Designing an antibody Fv against CspA

The target is the bacterial cold shock-like protein CspA: MTTAQTGTVKWFNDSKGYGFIAPDGGGEDLFAHFREIQGDGFRSLAENARVQFDVTPGPRGPQASNIRAVQ

The starting Fv, numbered sequentially along each chain: VH: QVQLQESGPGLVKPSQTLSLTCTVSGGSSSSGKDPWSWIRQPPGKGLEWIGVIYIGTSTFYSPSLKSRVSISWDTSKNQFSLKLSSVTPADTAVYYCAREDGNTDVDGLDYWGQGTMVTVSS VL: QSALTQPPSVSGTPGQSVTISCAGANNDIGDDDDVSWYQQLPGTAPKLMIYKDSKRPSGIPDRFSGSKSGNTASLTISGLQAEDEADYYCASRDYYTPAVFGTGTKLTVL

Predicted starting complex, target first:
């Protein structure tokens, strides 16, 4: 069971397809890959956008998944 | 246009901390999206990635070195540093700093320093 | 130890084509992992030759070509020249790590 978390997009690099999210609870910034962004079309995150996400295992440690706007 | 230059002591004694600095000159200012890496190469052996820093964001390290390594950025001097603690002769290598341009389509380390040899010996 | 395996050496004669393989273990070269290739001339820093599996940075001759299929990447050097004698490393981008290097291949031009 995963509990959704919230945070703020630090940056997202459209040319590379990834960026980082600062979780509200603190700790290290979380990697965010474009494939984890919910929605249609070009998947990107605006700098300073407020998002919700799950924290899931990744190749180099925890990363953000199921990323979507804060409701 | 971006130029990288490693500096630091060429000889370090076992159990001490290896400390290197990469001075960044030329080119455009860092945007925080550029990954800045340290890589090493023991004599006669292959390249080993040590870690990466995204300025203002996070650092990530090779799992095999994570317990002994830190990388940091000094904005005022436009430098980034490598510290590797508790060194042994196995840490003898040429150490390189390198970066990927975060503002282009090119995915890879396209700028490298010349490298600096560090010998770990009594 | 390295996650990407390359042959320790390959050789060819001038004008020939040679191919250097780069194989991942445990899906280290998947669909989402871009492969790059670096040339290291003796006594020098590595130079980026190929990125995103098959693209060349500006200034790299088109006789250097890369490909990826399944868990394997390849660097092909056509029209081999004496100056191509060097060590070659593949590397994969594993999300935000810009390079996880292969074991390296010494190319000898006979």
């Amino acid at each position: 069971m995963t509990t959704a978390q919230t945070g703020t997009v630090k940056w997202f690099n459209d040319s590379k397809g990834y960026g980082f999210i600062a979780p509200d609870g603190g700790g290290e910034d979380l990697f965010a890959h474009f494939r984890e962004i919910q929605g249609d079309g070009f998947r990107s995150l605006a700098e300073n956008a407020r998002v919700q996400f799950d924290v899931t295992p990744g190749p180099r440690g925890p990363q953000a998944s199921n990323i979507r706007a804060v409701q | 246009q971006v130029q990288l230059q490693e500096s630091g002591p060429g000889l370090v004694k076992p159990s001490q901390t290896l400390s290197l600095t990469c001075t960044v000159s030329g080119g455009s200012s860092s945007s925080g999206k550029d990954p800045w890496s340290w890589i090493r190469q023991p004599p006669g052996k292959g390249l080993e990635w040590i870690g990466v820093i995204y300025i203002g964001t996070s650092t990530f390290y090779s799992p095999s070195l994570k317990s002994r390594v830190s990388i940091s950025w000094d904005t005022s001097k436009n430098q980034f540093s490598l510290k590797l603690s508790s060194v042994t002769p196995a840490d003898t290598a040429v150490y390189y700093c390198a970066r990927e341009d975060g503002n282009t389509d090119v995915d890879g380390l396209d700028y490298w320093g010349q490298g600096t040899m560090v010998t770990v010996s009594s | 130890q390295s996650a990407l395996t390359q042959p320790p050496s390959v050789s060819g004669t001038p004008g020939q084509s040679v191919t250097i393989s780069c194989a991942g273990a445990n899906n280290d070269i998947g669909d989402d992992d871009d492969v790059s290739w670096y040339q290291q001339l003796p006594g020098t820093a590595p130079k980026l030759m190929i990125y995103k599996d098959s693209k060349r940075p500006s200034g790299i001759p088109d006789r250097f070509s890369g490909s990826k299929s399944g868990n394997t990447a390849s660097l092909t050097i056509s029209g081999l020249q004496a100056e191509d004698e060097a060590d070659y490393y593949c590397a994969s981008r594993d999300y935000y790590t810009p390079a996880v290097f292969g074991t390296g291949t010494k190319l000898t031009v006979l």

All structures and binding effects here are computed rather than measured.

Q: Does heavy G102R make the binder stick better to the target?

A: No, predicted binding is far worse. Heavy Gly102, in CDR-H3, makes a backbone hydrogen bond to target Asn13. With arginine there, no reliable binding pose emerges. A positive charge near target Lys16 may be unwelcome, though no contacts confirm this. The starting design remains the current lead.

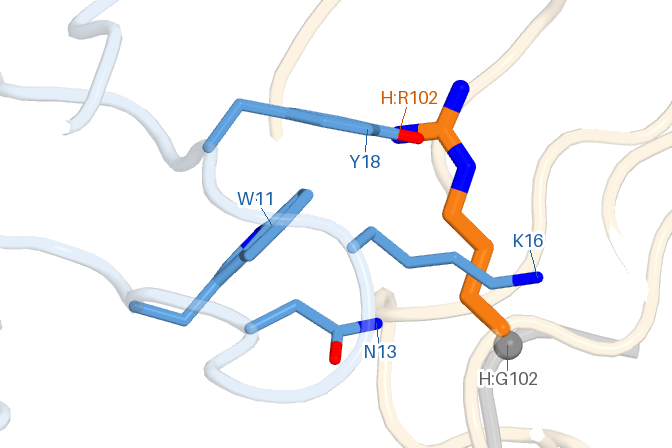
Heavy G102R is laid onto the earlier pose, with the old residue gray, the new one orange, and target Trp11, Asn13, Lys16 and Tyr18 blue. Dashes in these pictures mark polar contacts in a single prediction; the text counts only contacts that most of the models share.

Q: Does light R93D bind more tightly or more loosely than the current lead?

A: Neither; it is predicted to bind about as well. Light Arg93, in CDR-L3, sits near the likewise positive target Lys16. Aspartate removes that pairing but finds no steady partner, while heavy Phe60 gains contact with target Arg60. The repulsion probably costs little, and the swap is not kept.

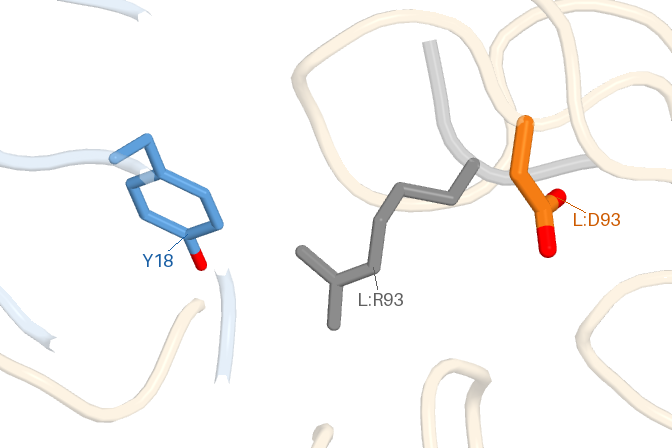
Light R93D is shown beside target Tyr18.

Q: Could heavy T57I/D107L with light Y96F give a tighter hold?

A: No, the modelled hold is far looser. In the current lead, heavy Thr57 in CDR-H2 hydrogen-bonds to target Trp11 and rests against Phe20 and Asp29. Heavy Asp107 forms a salt bridge with target Lys16, and light Tyr96 touches target Phe31 and Arg60. Each swap removes a polar group, but the variant cannot be placed reliably and no single cause stands out. All are dropped.

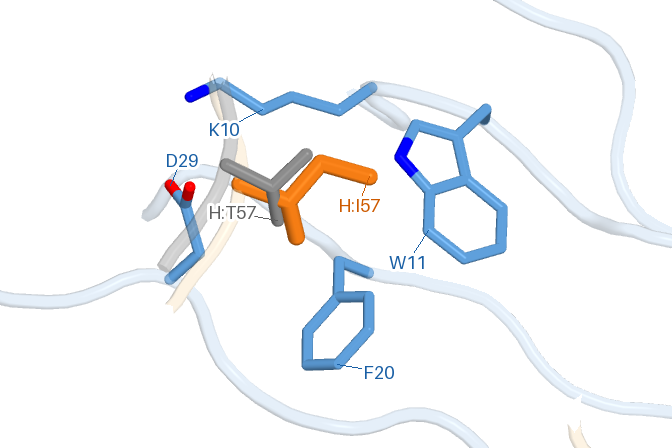
Heavy T57I is laid onto the earlier pose near target Lys10, Trp11, Phe20 and Asp29.

Q: Is light D32W worth synthesizing if the goal is tighter binding?

A: No, it is predicted to bind worse. Light Asp32, in CDR-L1, lies against target Arg35 and forms a salt bridge with it. Tryptophan keeps the packing but cannot pair charges, which likely contributes to the loss. Heavy Asp107 also loses its bridge to target Lys16, and light Tyr96 its contact with target Arg60. The aspartate stays.

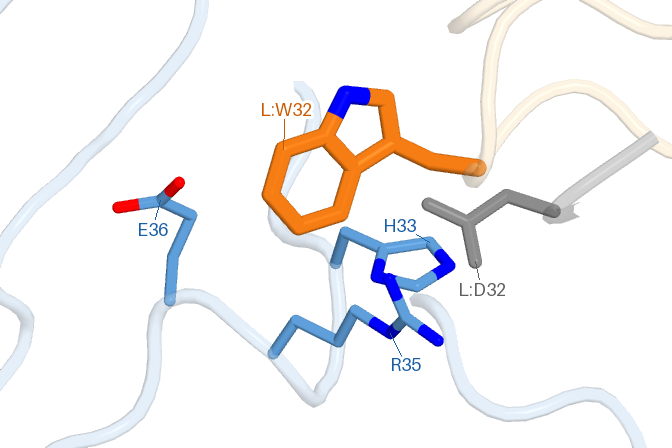
Light D32W is shown with target His33, Arg35 and Glu36.

Q: Is heavy T57K/E100D with light Y95H bad news for binding?

A: Yes, predicted binding suffers greatly. Lysine puts a long, charged chain where heavy Thr57 meets target Trp11, Phe20 and Asp29. Aspartate shortens the CDR-H3 acid that bridges to target Lys16, and histidine shrinks the CDR-L3 ring lying on target Phe31 and Pro59. Any of these could hurt, and there is no dependable pose to inspect. None is kept.

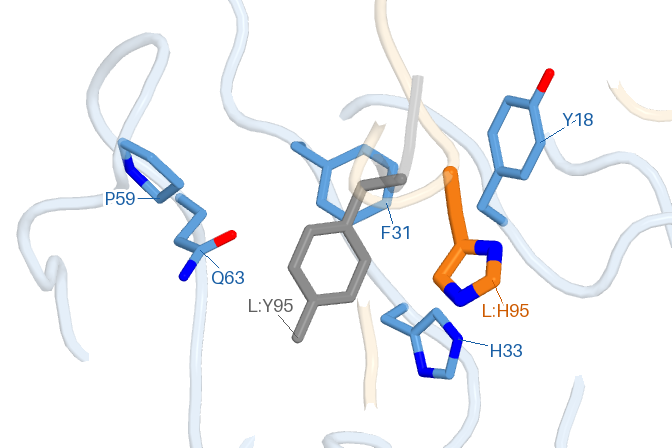
Light Y95H is shown with target Tyr18, Phe31, His33, Pro59 and Gln63.

Q: Does heavy T104A with light D32Y/K52L make the binder stick better?

A: No, computed binding is worse. Before the swaps, heavy Thr104 has a backbone hydrogen bond to target Lys16, and light Lys52 in CDR-L2 only grazes target Ser15. The variant's placement is uncertain. Giving up the bridge from light Asp32 to target Arg35 may again matter, but this round does not isolate it. The current lead stands.

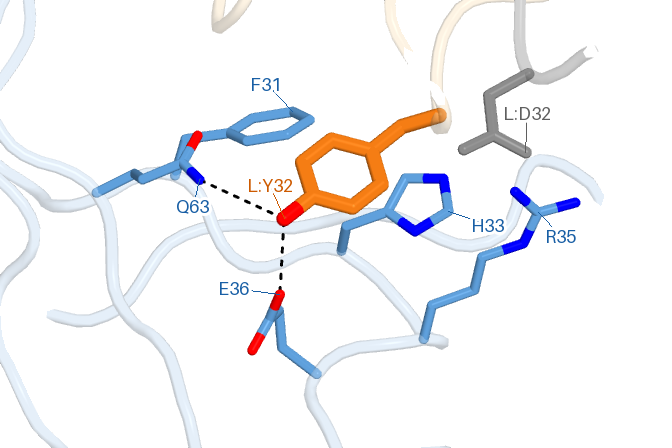
Light D32Y is shown with target Phe31, His33, Arg35, Glu36 and Gln63.

Q: Does heavy S58N/D101I with light D32Q bind more tightly or more loosely?

A: Far more loosely, by prediction. In the current lead, heavy Ser58 brushes target Asp29, and the backbone of heavy Asp101 bonds to target Lys16. The variant settles into no trustworthy pose. Removing acids near target Lys16 and Arg35 plausibly weakens the attraction, although the blame cannot be divided. These swaps are discarded.

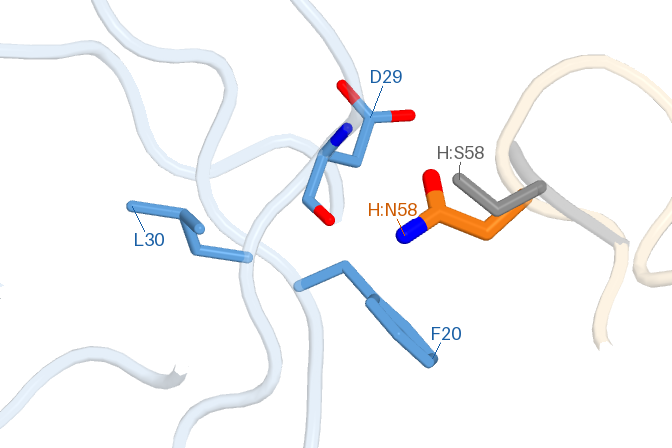
Heavy S58N is laid onto the earlier pose near target Phe20, Asp29 and Leu30.

Q: Could heavy E100D/G102P with light D94G tighten the hold?

A: No, a looser hold is expected. The swaps shorten the acid paired with target Lys16, stiffen the backbone bonded to target Asn13, and remove the CDR-L3 salt bridge to target Arg60. With no reliable new pose, each is only a possible cause. The starting design still leads.

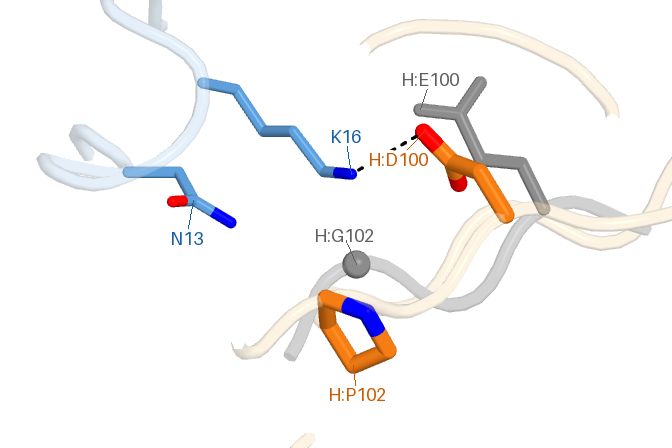
Heavy E100D/G102P is shown with target Asn13 and Lys16.

Q: Is heavy T57S/G102Y/V106I worth synthesizing for tighter binding?

A: Yes, likely so, as predicted binding improves. Heavy Tyr102 keeps the backbone bond to target Asn13 and adds packing against Trp11 and Asn13. Heavy Ser57 still rests on target Phe20 and Asp29, but its hydrogen bond moves from Trp11 to Asp29. Heavy Ile106 preserves valine's backbone bond to target Lys16.

Nearby, heavy Ser58 gains a bond to the backbone of target Asp29, and heavy Glu100 replaces heavy Tyr54 in bonding to target Tyr18. Heavy Tyr54 also leaves target Trp11, and heavy Thr104 loses its bond to target Lys16. Aromatic packing on Trp11 and the new bonds to Asp29 may outweigh these losses, but the credit belongs to the set. This variant becomes the current lead.

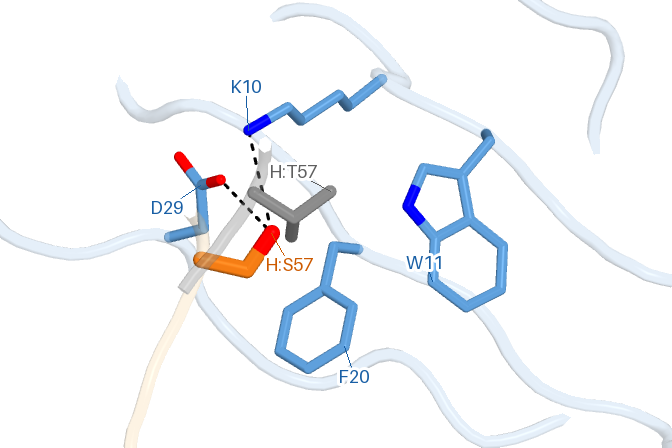
Heavy T57S is shown with target Lys10, Trp11, Phe20 and Asp29.

Q: Is heavy T104S bad news for binding?

A: No, the prediction is neutral. Heavy Thr104 now only skims target Lys16, and serine just brushes target Ser15 and Lys16. The missing methyl group apparently does little at this edge of the interface, and threonine stays.

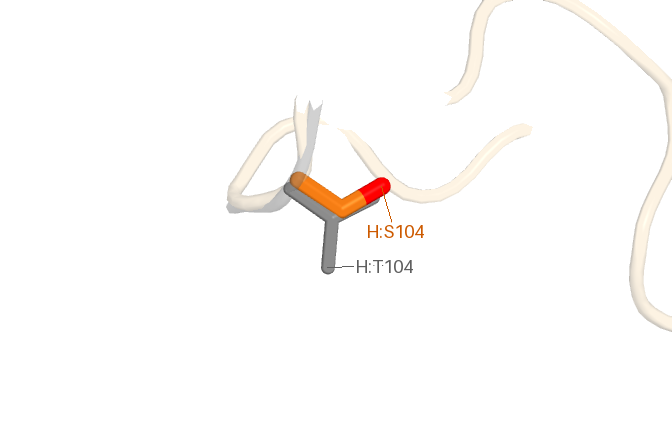
Heavy T104S is shown, with no target residue close enough to draw.

Q: Does heavy G56K/Y102W with light Y95F make the binder stick better?

A: No, modelled binding is far worse. Heavy Lys56 loses glycine's backbone bond to target Lys10 and brings a like charge toward it, while heavy Trp102 keeps tyrosine's contacts. Light Tyr95 touches target Phe31, His33, Arg35 and Gln63 and hydrogen-bonds to Glu36. Phenylalanine, lacking the hydroxyl, lies against target Phe31 and the stretch from Gly58 to Gln63.

The pose shifts too. Despite some new contacts, heavy Lys33 leaves target Trp11, and heavy Ser57 leaves target Phe20 and Asp29. Unseating CDR-H2 may explain the decline. The swaps are dropped.

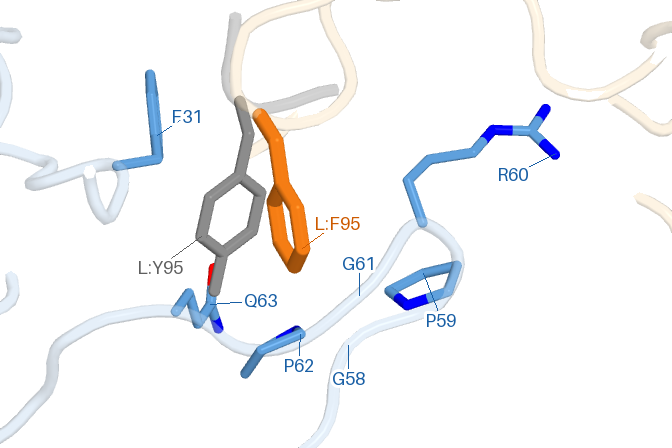
Light Y95F is shown with target Phe31 and Gly58 through Gln63, the old binder laid onto the new pose.

Q: Does heavy K33L/E100L/Y102L bind more tightly or more loosely than the current lead?

A: Far more loosely, according to the prediction. Heavy Lys33 in CDR-H1 and heavy Tyr102 both cover target Trp11, while heavy Glu100 links to target Lys16 and Tyr18. Leucine offers no charge, ring or side-chain hydrogen bond, so it probably cannot fill all these roles. No convincing pose appears, and nothing is kept.

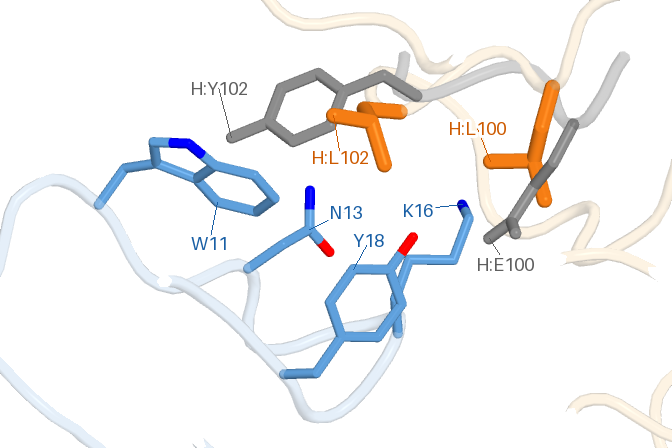
Heavy E100L/Y102L is shown with target Trp11, Asn13, Lys16 and Tyr18.

Q: Could heavy P35E/F60I with light D33R give a tighter hold?

A: No, the computed hold is looser. Heavy Glu35 hydrogen-bonds to target Tyr18, which proline hardly reaches. But heavy Ile60 touches target Arg60 where phenylalanine lies on Phe20, and light Arg33 forfeits aspartate's salt bridge to target Arg35 without finding another partner. Among other shifts, heavy Ser58 loses its bond to target Asp29. The losses seem to outweigh the gains, and the current lead stands.

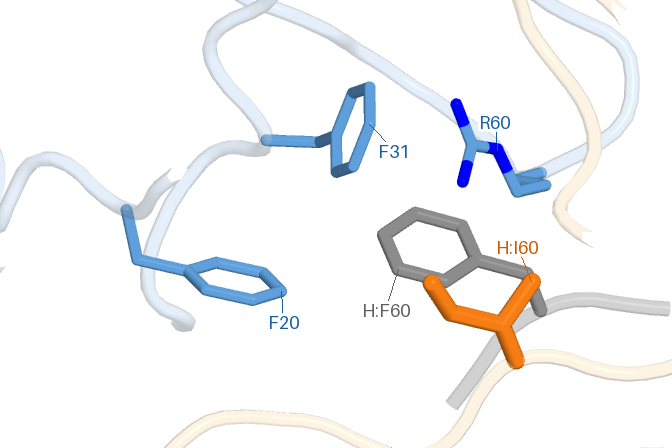
Heavy F60I is shown with target Phe20, Phe31 and Arg60.

Q: Is heavy Y61M with light K52R/R93F worth synthesizing?

A: Probably not; predicted binding looks unchanged. Heavy position 61 only grazes target Arg60 either way, and light Arg52 repeats lysine's bond to the backbone of target Ser15. Light Phe93 gives up arginine's contact with target Tyr18. Target Arg60 gains heavy Phe60 but loses heavy Pro63 and a bond from light Tyr96. These changes may be minor or may cancel, and none is carried forward.

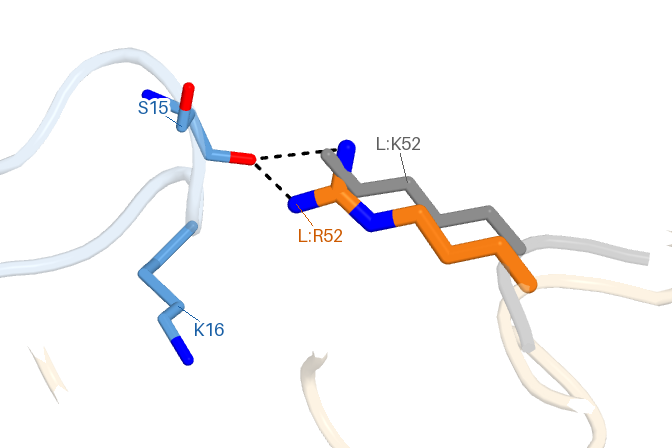
Light K52R is shown with target Ser15 and Lys16.

Q: Is light Y96S bad news for binding?

A: No, it is good news: predicted binding rises. Light Tyr96 lies against target Phe31 and Arg60 and bonds to the latter's backbone. Serine keeps only the Phe31 contact, so its own contacts do not explain the gain. However, heavy Phe60 now reaches target Phe31, suggesting that the smaller residue lets those rings meet. This variant becomes the current lead.

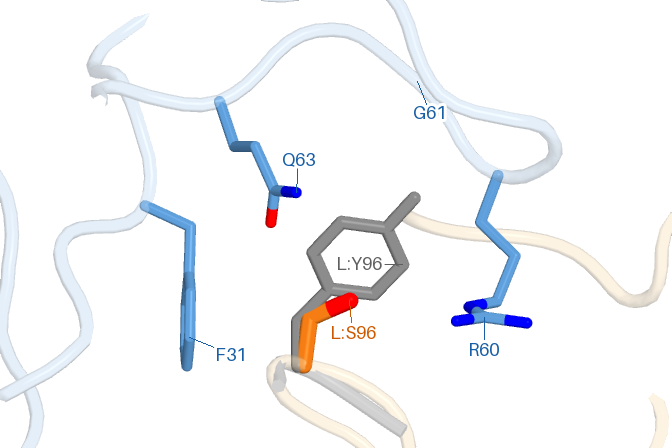
Light Y96S is shown with target Phe31, Arg60, Gly61 and Gln63.

Q: Does heavy E100Y make the binder stick better?

A: No, it makes predicted binding far worse. Heavy Glu100 lies along target Lys16, pairs with its charge and hydrogen-bonds to target Tyr18. The tyrosine variant has no dependable pose, probably because a bulky, neutral ring cannot reproduce that network. Glutamate stays.

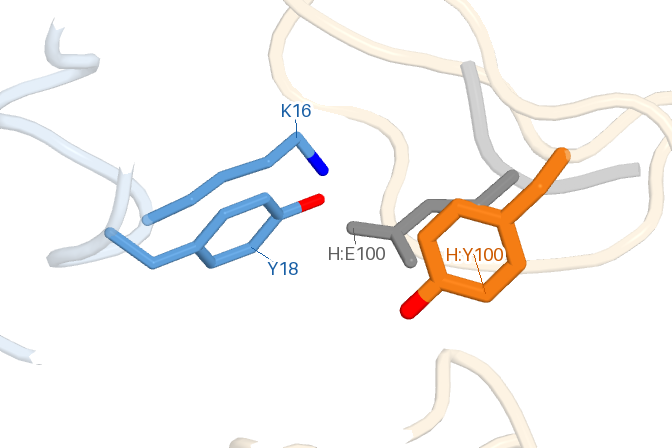
Heavy E100Y is shown with target Lys16 and Tyr18.

Q: Does heavy F60D bind more tightly or more loosely?

A: Far more loosely in the model. Heavy Phe60, in CDR-H2, nestles against target Phe20, Phe31 and Arg60. Aspartate gains a salt bridge to Arg60 but abandons both rings. Heavy Trp49, Ser58 and Pro63 also lose contacts with target Arg60, Asp29 and Pro59, respectively. A new charge pair apparently cannot repay the lost aromatic packing, and phenylalanine stays.

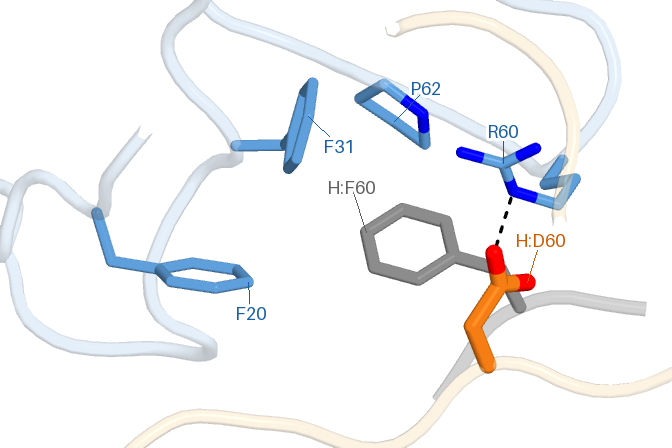
Heavy F60D is shown with target Phe20, Phe31, Arg60 and Pro62.

The best design carries heavy T57S/G102Y/V106I and light Y96S. It is predicted to bind far better than the start, with moderate confidence in its modelled interface.

Its sequence: VH: QVQLQESGPGLVKPSQTLSLTCTVSGGSSSSGKDPWSWIRQPPGKGLEWIGVIYIGSSTFYSPSLKSRVSISWDTSKNQFSLKLSSVTPADTAVYYCAREDYNTDIDGLDYWGQGTMVTVSS VL: QSALTQPPSVSGTPGQSVTISCAGANNDIGDDDDVSWYQQLPGTAPKLMIYKDSKRPSGIPDRFSGSKSGNTASLTISGLQAEDEADYYCASRDYSTPAVFGTGTKLTVL

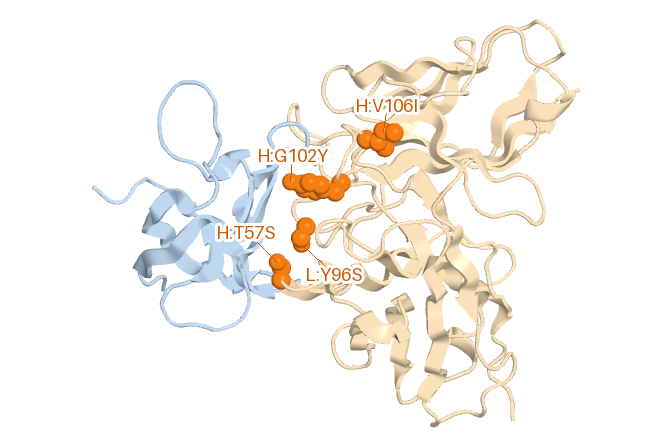
The final complex shows the target in pale blue and the binder in pale orange, with side chains that differ from the start as orange spheres.

The predictions favor a binder that covers CspA's exposed aromatic strands with rings: heavy Phe60 on target Phe20 and Phe31, heavy Tyr54 on target Tyr18 and Phe20, and heavy Tyr102 on target Trp11. Small residues suit the spaces alongside, with light Ser96 by target Phe31 and heavy Gly56, Ser57 and Ser58 bonding to target Lys10 and Asp29. Heavy Ser57, Tyr102 and Ile106 are supported only as a group.

Around that patch, the predictions favor acids facing the target's positive charges: heavy Glu100 at Lys16, light Asp32 at Arg35 and, less directly tested, light Asp94 at Arg60. They disfavor arginine at heavy 102, aromatic replacements for heavy Glu100 or light Asp32, and trading the ring of heavy Phe60 for a salt bridge.